The target is a putative restriction endonuclease domain-containing protein from Thermoleophilia.

Target sequence: MTAMPVVERMTAEEFLARPYDPRERSAELIGGVIVIDNPLLEHQLVCSEILHELVGWTRTENNRGLATMPIDVLIGEHDVYGPDILWYSAQRAPGRNDPPPYDVPDLAVEVRSPSTWRHDIGAKKSGYERRGLPELWLVDTAADVVLAFRRSKPEASDFDVALELARGDTLTSPLLPGFAIALDALFGE

Starting minibinder sequence: ETYLERILEEKGITLEELLEMMGEYYDDFDDEFADEIKNGEYTDKQLKEYFIPVFRYMEKKKKKR

Modelled complex:
């Protein structure tokens, strides 16, 4: 008798149709597997600082788009990500009442946590890259480093620009004219 | 010669030493991840992405005495 394998990779459609569960505060679908994050204080403080500065930047002039906390971003048939911070240009921002899932942002930020960092560096970076994400920040709170990945041009096939920023550096982006975060402030003393 | 073989030679380390370093860096490092690396289930690009941060992290640990 032959054991019949069951397809165990969840689809994005199945993931998005799941009932709401308030105990699952941060769930993602990565390669068909549900990954749940339980972030600690340091992670949340770093996210709060980046979001505060980015939201502030969007409000200092008109047409600077939308920055937000995690929402369900459709990456592929087996992939739904919830980046820690998202930014959409004004031209691409979804409407306030648009239902999930949402299109890839113009900037995604992933802050290291114990249950997700391997995914951020590996499958999620690849998924964002294939989906056409213009810029990705991977914030490594263990090494006090920000890895910034960018497309040099909209038509670039991959992240052809990669920067490593550390304490003493200032995080900027060509997508965000005038935006700056000092990494000493971000990582603290 | 694979990227894995080349990087082990360049760094002067064994595969076991590399996997130990990865376990220090990646909080969720487990036997499945180690086996995937050993069995060649990752492309050279994917291996670079996993390994470069590990080497940078270990270099910084050495400088902090």
């Amino acid at each position: 008798m032959t054991a019949m394998p069951v397809v165990e990779r969840m689809t994005a459609e199945e993931f998005l149709a799941r009932p709401y569960d308030p105990r699952e505060r941060s769930a993602e679908l990565i390669g068909g597997v549900i990954v749940i994050d339980n972030p600690l204080l340091e992670h949340q403080l770093v996210c709060s600082e980046i979001l505060h500065e980015l939201v502030g930047w969007t409000r200092t002039e008109n047409n600077r788009g939308l920055a937000t906390m995690p929402i369900d971003v459709l990456i592929g048939e087996h992939d739904v990500y919830g980046p820690d911070i998202l930014w959409y240009s004004a031209q691409r921002a979804p409407g306030r009442n648009d239902p999930p899932p949402y299109d890839v942002p113009d900037l995604a930020v992933e802050v290291r946590s114990p249950s997700t960092w391997r995914h951020d560096i590996g499958a999620k970076k690849s998924g964002y890259e294939r989906r056409g994400l213009p810029e990705l920040w991977l914030v490594d709170t263990a090494a006090d480093v920000v890895l910034a990945f960018r497309r040099s041009k909209p038509e670039a096939s991959d992240f052809d620009v990669a920067l490593e920023l550390a304490r003493g550096d200032t995080l900027t982006s060509p997508l965000l004219p005038g935006f700056a975060i000092a990494l000493d402030a971000l990582f603290g003393e | 010669e694979t990227y894995l073989e080349r990087i082990l030679e360049e760094k002067g380390i064994t595969l076991e030493e590399l996997l130990e370093m990865m376990g220090e860096y990646y909080d969720d490092f487990d036997d499945e991840f180690a086996d995937e690396i050993k069995n060649g289930e990752y492309t050279d690009k994917q291996l670079k992405e996993y390994f470069i941060p590990v080497f940078r992290y270990m270099e910084k640990k050495k400088k902090k005495r």

All structures and binding effects described here are computed, not measured.

## Variant 1: P53F

Q: What verdict would you give P53F for predicted binding to the target?

A: Favourable; predicted binding goes up, and this variant becomes the incumbent. In the binder's fourth helix, P53 touches only the target's I121. Phenylalanine keeps that contact and also reaches W117, L138, D140, V145 and L147. The large ring probably fills a mostly hydrophobic patch that proline leaves uncovered, and it may suit the helix better too.

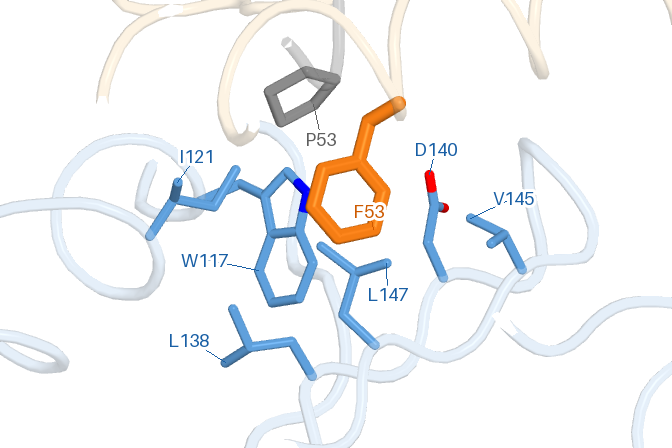
P53F, with the old side chain in gray, the new one in orange, and target residues W117, I121, L138, D140, V145 and L147 in blue. Dashes in these pictures mark polar contacts in a single prediction; only those that persist from model to model count as bonds in the text.

## Variant 2: K60R

Q: How does predicted affinity change with K60R?

A: It falls sharply. K60, further along the fourth helix, forms a salt bridge with the target's D144 and hydrogen bonds to the backbone of T141 and A142. Arginine gives these up for contact with V145 and a salt bridge with E164. The charge is unchanged, so lysine's compact tip seems to fit this target loop better.

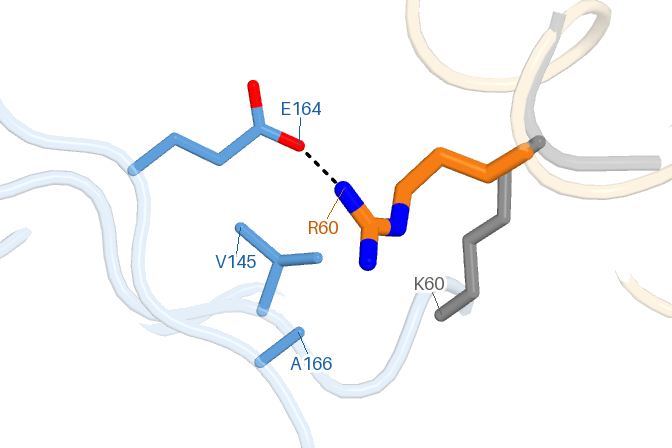
K60R near the target's V145, E164 and A166, with the old binder overlaid on the new pose.

## Variant 3: I52V

Q: Would I52V strengthen the binder's modelled grip on the target?

A: No, predicted binding stays roughly where it was, and the incumbent stands. I52, in the fourth helix, rests against the target's E164. Valine keeps that contact and also meets L147, suggesting that a slightly smaller branched, nonpolar side chain can do the same job.

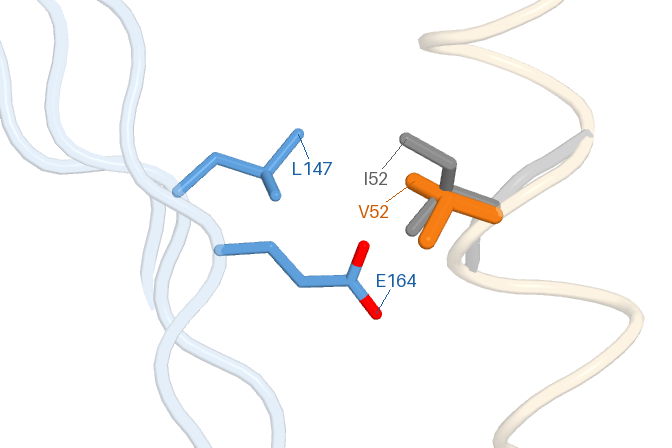
I52V beside the target's L147 and E164.

## Variant 4: I52Q

Q: If the incumbent acquired I52Q, which way would predicted binding move?

A: Steeply downward. Glutamine loses isoleucine's contact with the target's E164 and finds no lasting replacement. The binder settles into a different position, and its Y25 loses a hydrogen bond to the target's R112. A flexible polar side chain apparently cannot supply the packing that isoleucine or valine does.

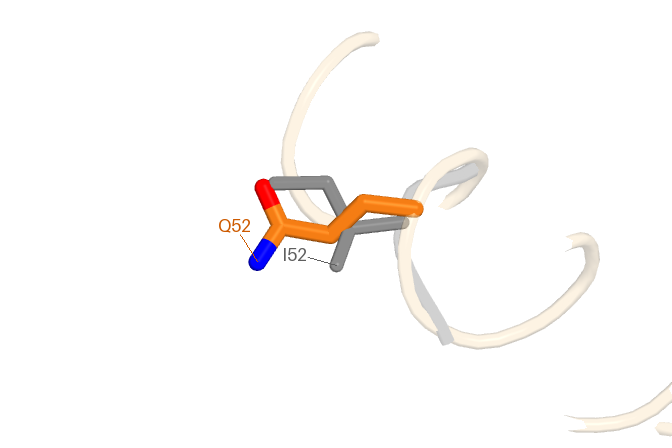
I52Q, with the old binder overlaid on the new pose and no target residue near enough to draw.

## Variant 5: D30S

Q: What is the verdict on D30S for predicted binding?

A: Neutral; predicted binding is flat, and the edit is not kept. The binder's loop residue D30 forms a salt bridge with the target's R118, which serine only grazes. That bridge may be dispensable, or a new one between the binder's K45 and the target's E129 may offset its loss.

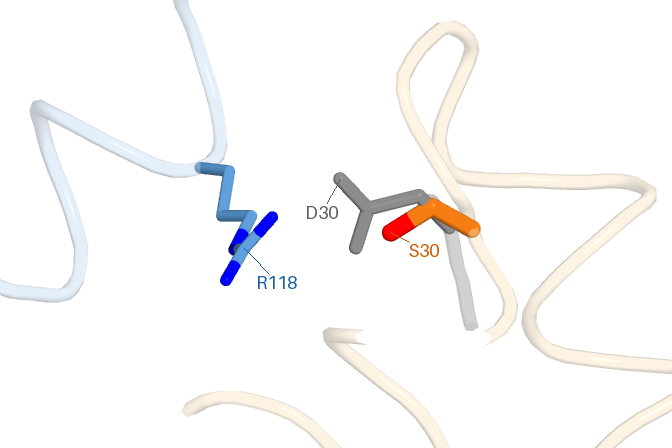
D30S beside the target's R118.

## Variant 6: Y26F

Q: What does Y26F do to predicted affinity?

A: Predicted affinity rises, and the edit joins P53F in the incumbent. In the loop after the binder's second helix, Y26 lies against the target's W117, R118 and I121. Phenylalanine retains the last two, while the binder's E49 and I52 gain contact with the target's L147. Removing a hydroxyl with no evident hydrogen-bond partner on the target may make the ring easier to bury.

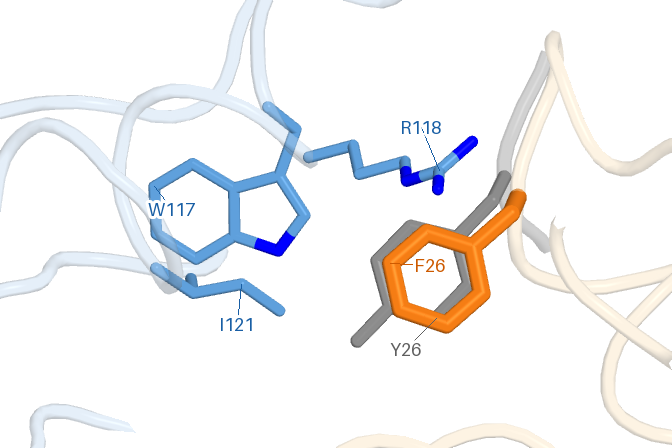
Y26F with the target's W117, R118 and I121.

## Variant 7: Y57D

Q: Would Y57D be expected to tighten the binder's hold?

A: No, it greatly weakens the predicted grip. Y57, in the fourth helix, covers the target's A142 and A143, while aspartate makes no lasting contact. A broad ring probably suits these small nonpolar residues better than a short charged group, which may also be repelled by the neighbouring D144.

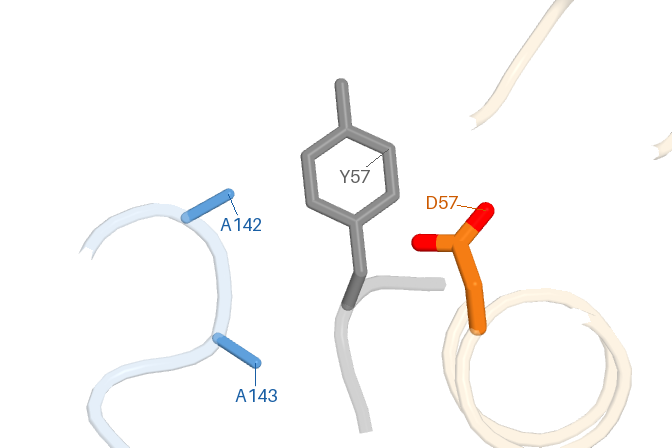
Y57D next to the target's A142 and A143.

## Variant 8: F26Y/Y42W

Q: Suppose the incumbent takes on F26Y/Y42W. Where does predicted binding go?

A: Far downward. Tyrosine at 26 regains the target's W117, but the binder's E49 and I52 lose L147, reversing their gains in variant 6. In another binder loop, Y42 only brushes the target's R118, and tryptophan finds no firm contact. Restoring the hydroxyl plausibly costs something, but Y42W is not tested alone, so its share is unknown.

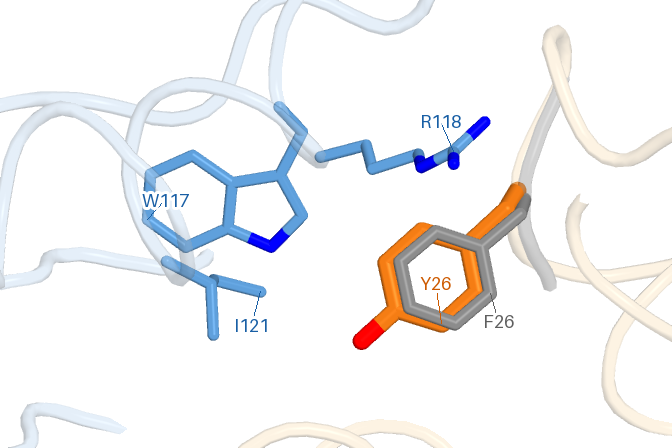
F26Y with the target's W117, R118 and I121.

## Variant 9: I52P

Q: How would you judge I52P for predicted binding?

A: Very unfavourable; predicted binding goes down a long way. The binder's I52 now touches both L147 and E164 on the target, and proline holds neither. Proline also lacks the backbone hydrogen needed for helical hydrogen bonding, so it may distort the fourth helix.

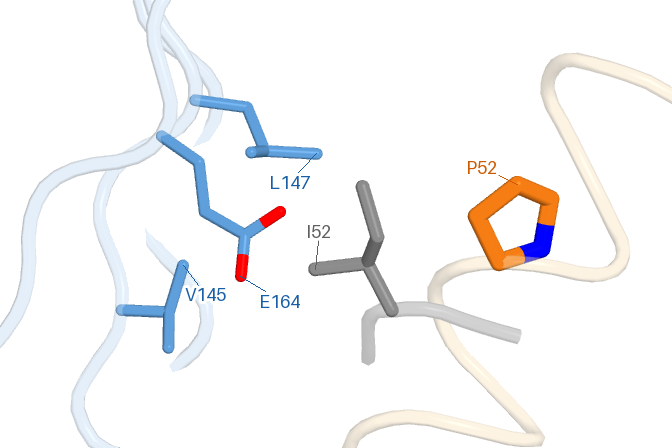
I52P near the target's V145, L147 and E164.

## Variant 10: F53V

Q: What change in predicted affinity follows from F53V?

A: Predicted affinity falls. The binder's F53 spans the target's W117, I121, D140, V145 and L147, whereas valine just skims I121 and L147, and the binder moves on the target. Both valine and the original proline trail phenylalanine, which suggests that this patch needs bulk as well as nonpolar character.

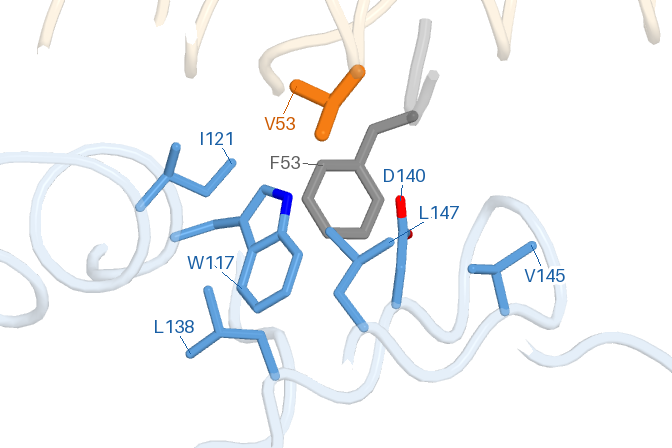
F53V among the target's W117, I121, L138, D140, V145 and L147.

## Variant 11: E36K/R56K

Q: Would E36K/R56K give a stronger modelled grip?

A: No, a much weaker one. E36, in the binder's third helix, forms a salt bridge with the target's R118; lysine loses it and reverses the charge. In the fourth helix, K56 preserves arginine's contact with the target's V145 and its salt bridge with E164. The contacts make E36K the likelier cause, though neither edit is isolated.

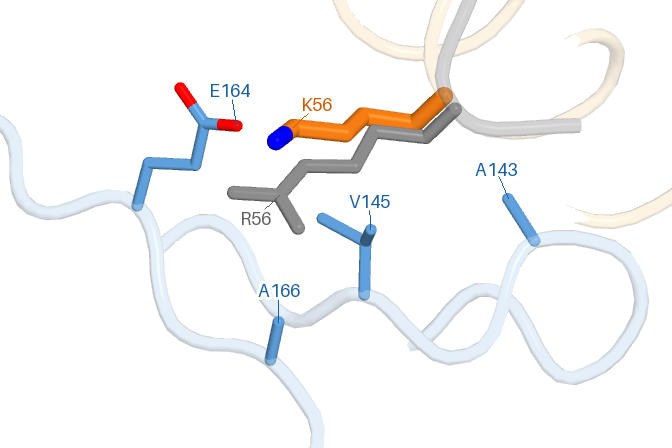
R56K with the target's A143, V145, E164 and A166.

## Variant 12: Y25F

Q: If Y25F entered the incumbent, which direction would predicted binding take?

A: Sharply downward, with no reliable bound arrangement emerging. Y25, in the binder's second helix, nestles against the target's R112, W117 and D140 and hydrogen bonds to all three. Phenylalanine lacks only the hydroxyl, so that group appears to anchor the interface. The same edit helps at position 26, where tyrosine makes no such bonds.

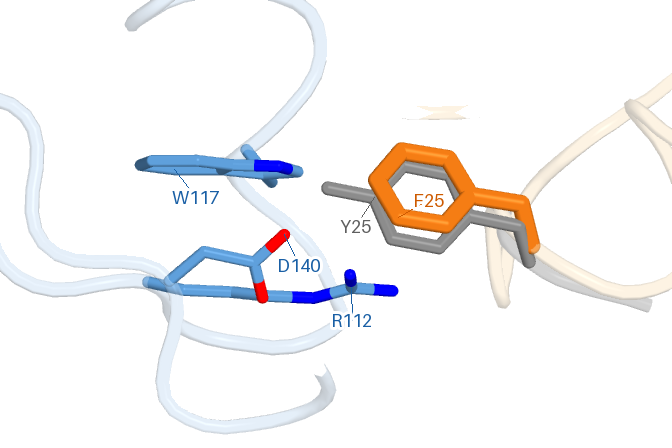
Y25F with the target's R112, W117 and D140.

## Variant 13: Q46I/E49T

Q: What verdict does Q46I/E49T earn for predicted binding?

A: Favourable; predicted binding goes up, and both edits enter the incumbent. Both sit in the fourth helix. Q46 hardly reaches the target's S126, whereas isoleucine settles against G122. E49 forms a salt bridge with the target's K125 and touches L147 and F149; threonine instead lies against I121 and K125. The binder also gains salt bridges from D27, D28 and K45 to the target's R112, R118 and D158, respectively. Closer packing along the target helix may outweigh the lost bridge, but neither edit can be credited alone.

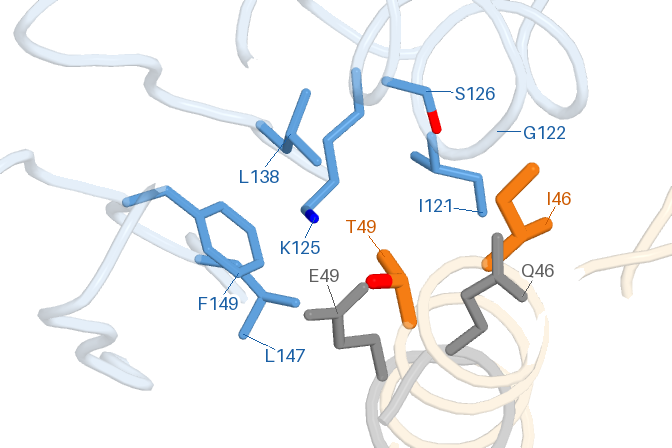
Q46I/E49T with the target's I121, G122, K125, S126, L138, L147 and F149.

## Variant 14: I7Q/Y42R

Q: How does predicted affinity respond to I7Q/Y42R?

A: It falls. Position 7, in the binder's first helix, has no lasting target contact with either residue, and arginine at 42 loses tyrosine's faint touch on the target's R118. The binder's E36 and Y50 also lose contacts with R118. Charge repulsion or a less stable binder fold could contribute, but the contacts do not separate the edits.

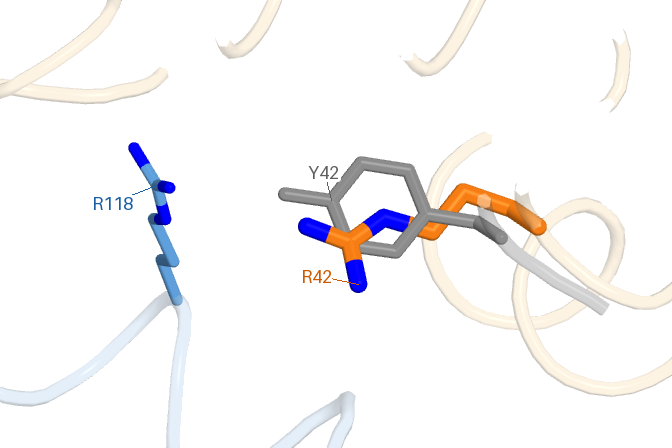
Y42R near the target's R118.

## Variant 15: L4I

Q: Would L4I strengthen the predicted grip?

A: No, predicted binding stays about level, and the incumbent is unchanged. Neither residue engages the target from this spot in the first helix, and their similar size and chemistry probably leave the fold undisturbed.

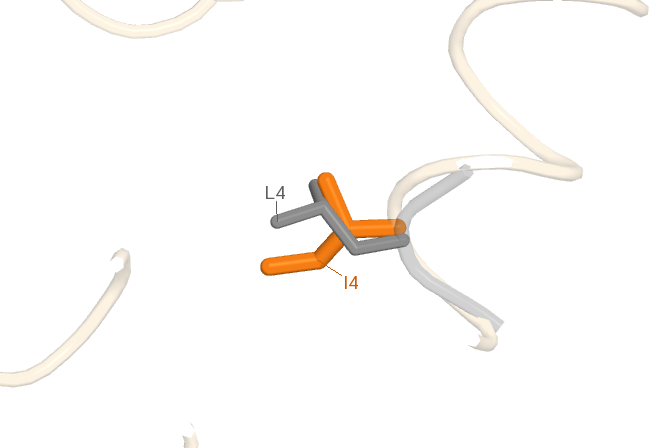
L4I, with no target residue close enough to show.

## Variant 16: L47N

Q: Were the incumbent to gain L47N, which way would predicted binding move?

A: Probably nowhere; it stays flat, and the edit is left behind. Although position 47 is in the fourth helix, neither leucine nor asparagine engages the target. The binder's E36 loses its salt bridge with the target's R118 at no clear cost, so losing that bridge may not by itself explain variants 11 and 14.

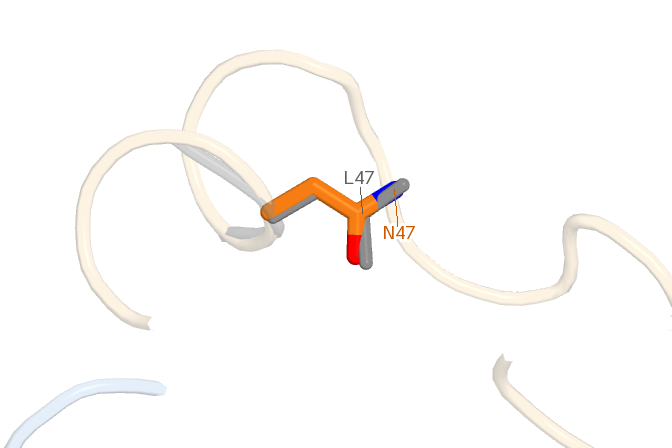
L47N, with no target residue within drawing range.

## Variant 17: Y25I/T49N

Q: What is your verdict on Y25I/T49N for predicted binding?

A: Strongly unfavourable; predicted binding drops steeply. Isoleucine at 25 keeps only the backbone hydrogen bond to the target's R112, losing tyrosine's side-chain bonds and packing with R112, W117 and D140. Asparagine at 49 leaves the target's I121 but hydrogen bonds to K125 and the backbone of G122. Given variant 12, losing the tyrosine is the likely cause, while the effect of T49N alone is unknown.

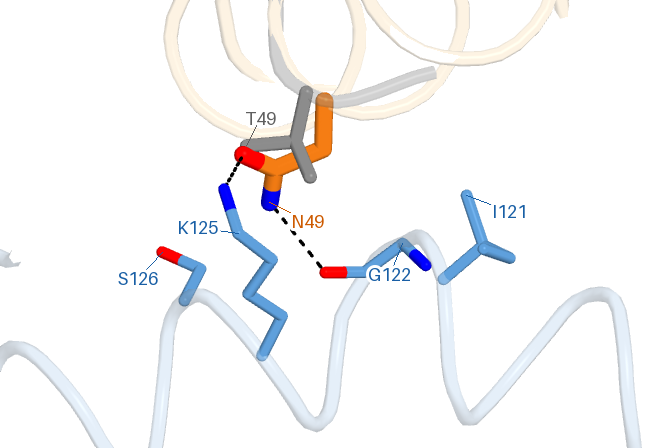
T49N with the target's I121, G122, K125 and S126, with the old binder overlaid on the new pose.

## Variant 18: I52P

Q: What happens to predicted affinity when the current incumbent receives I52P?

A: It falls sharply, as in variant 9. Proline loses isoleucine's contact with the target's L147, and the binder shifts, with its K45 losing salt bridges to the target's E129 and D158. Lost packing and a strained helix are again plausible reasons.

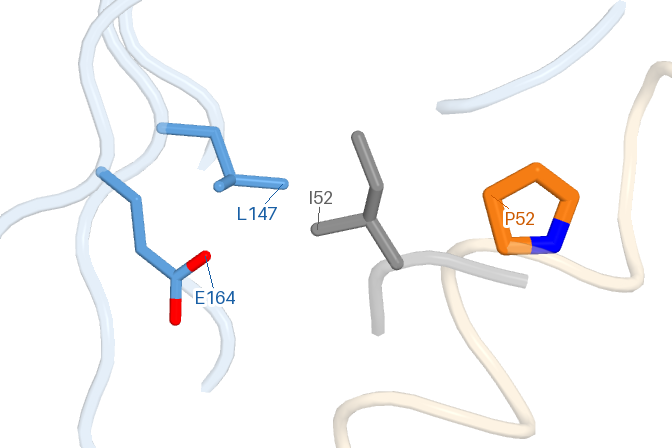
I52P near the target's L147 and E164.

## What the target wants

Q: Which design comes out best, and what do the predictions favour?

A: Variant 13, carrying Y26F/Q46I/E49T/P53F, is predicted to bind far better than the starting design, with a confidently modelled interface.

Final sequence: ETYLERILEEKGITLEELLEMMGEYFDDFDDEFADEIKNGEYTDKILKTYFIFVFRYMEKKKKKR

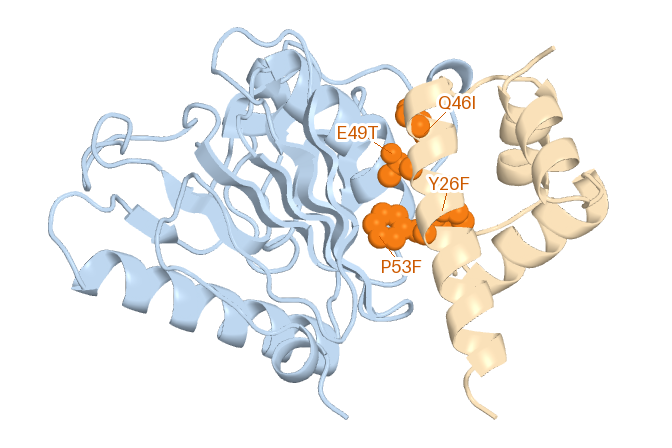
The final complex, with the target in pale blue, the binder in pale orange and the side chains that differ from the start as orange spheres.

The predictions favour two aromatic anchors on the binder: tyrosine at 25, hydrogen bonding with the target's R112, W117 and D140, and phenylalanine at 53, covering the patch around I121, V145 and L147. Around them, they favour phenylalanine at 26, a branched nonpolar residue at 52, tyrosine at 57 against the target's A142 and A143, and lysine at 60 beside D144. I46 and T49 are favoured as a pair along the target's I121, G122 and K125.

Charges in the final model complement the target, with acidic binder residues facing R112 and R118 and basic ones facing E129, D158 and E164, though individual bridges can be expendable. The predictions argue against removing the hydroxyl at 25, shrinking 53, or placing glutamine or proline at 52, aspartate at 57 or arginine at 60. The paired edits that replace Y42 or reverse the charge at 36 also fare badly, while those tried at 4, 30 and 47 make little predicted difference.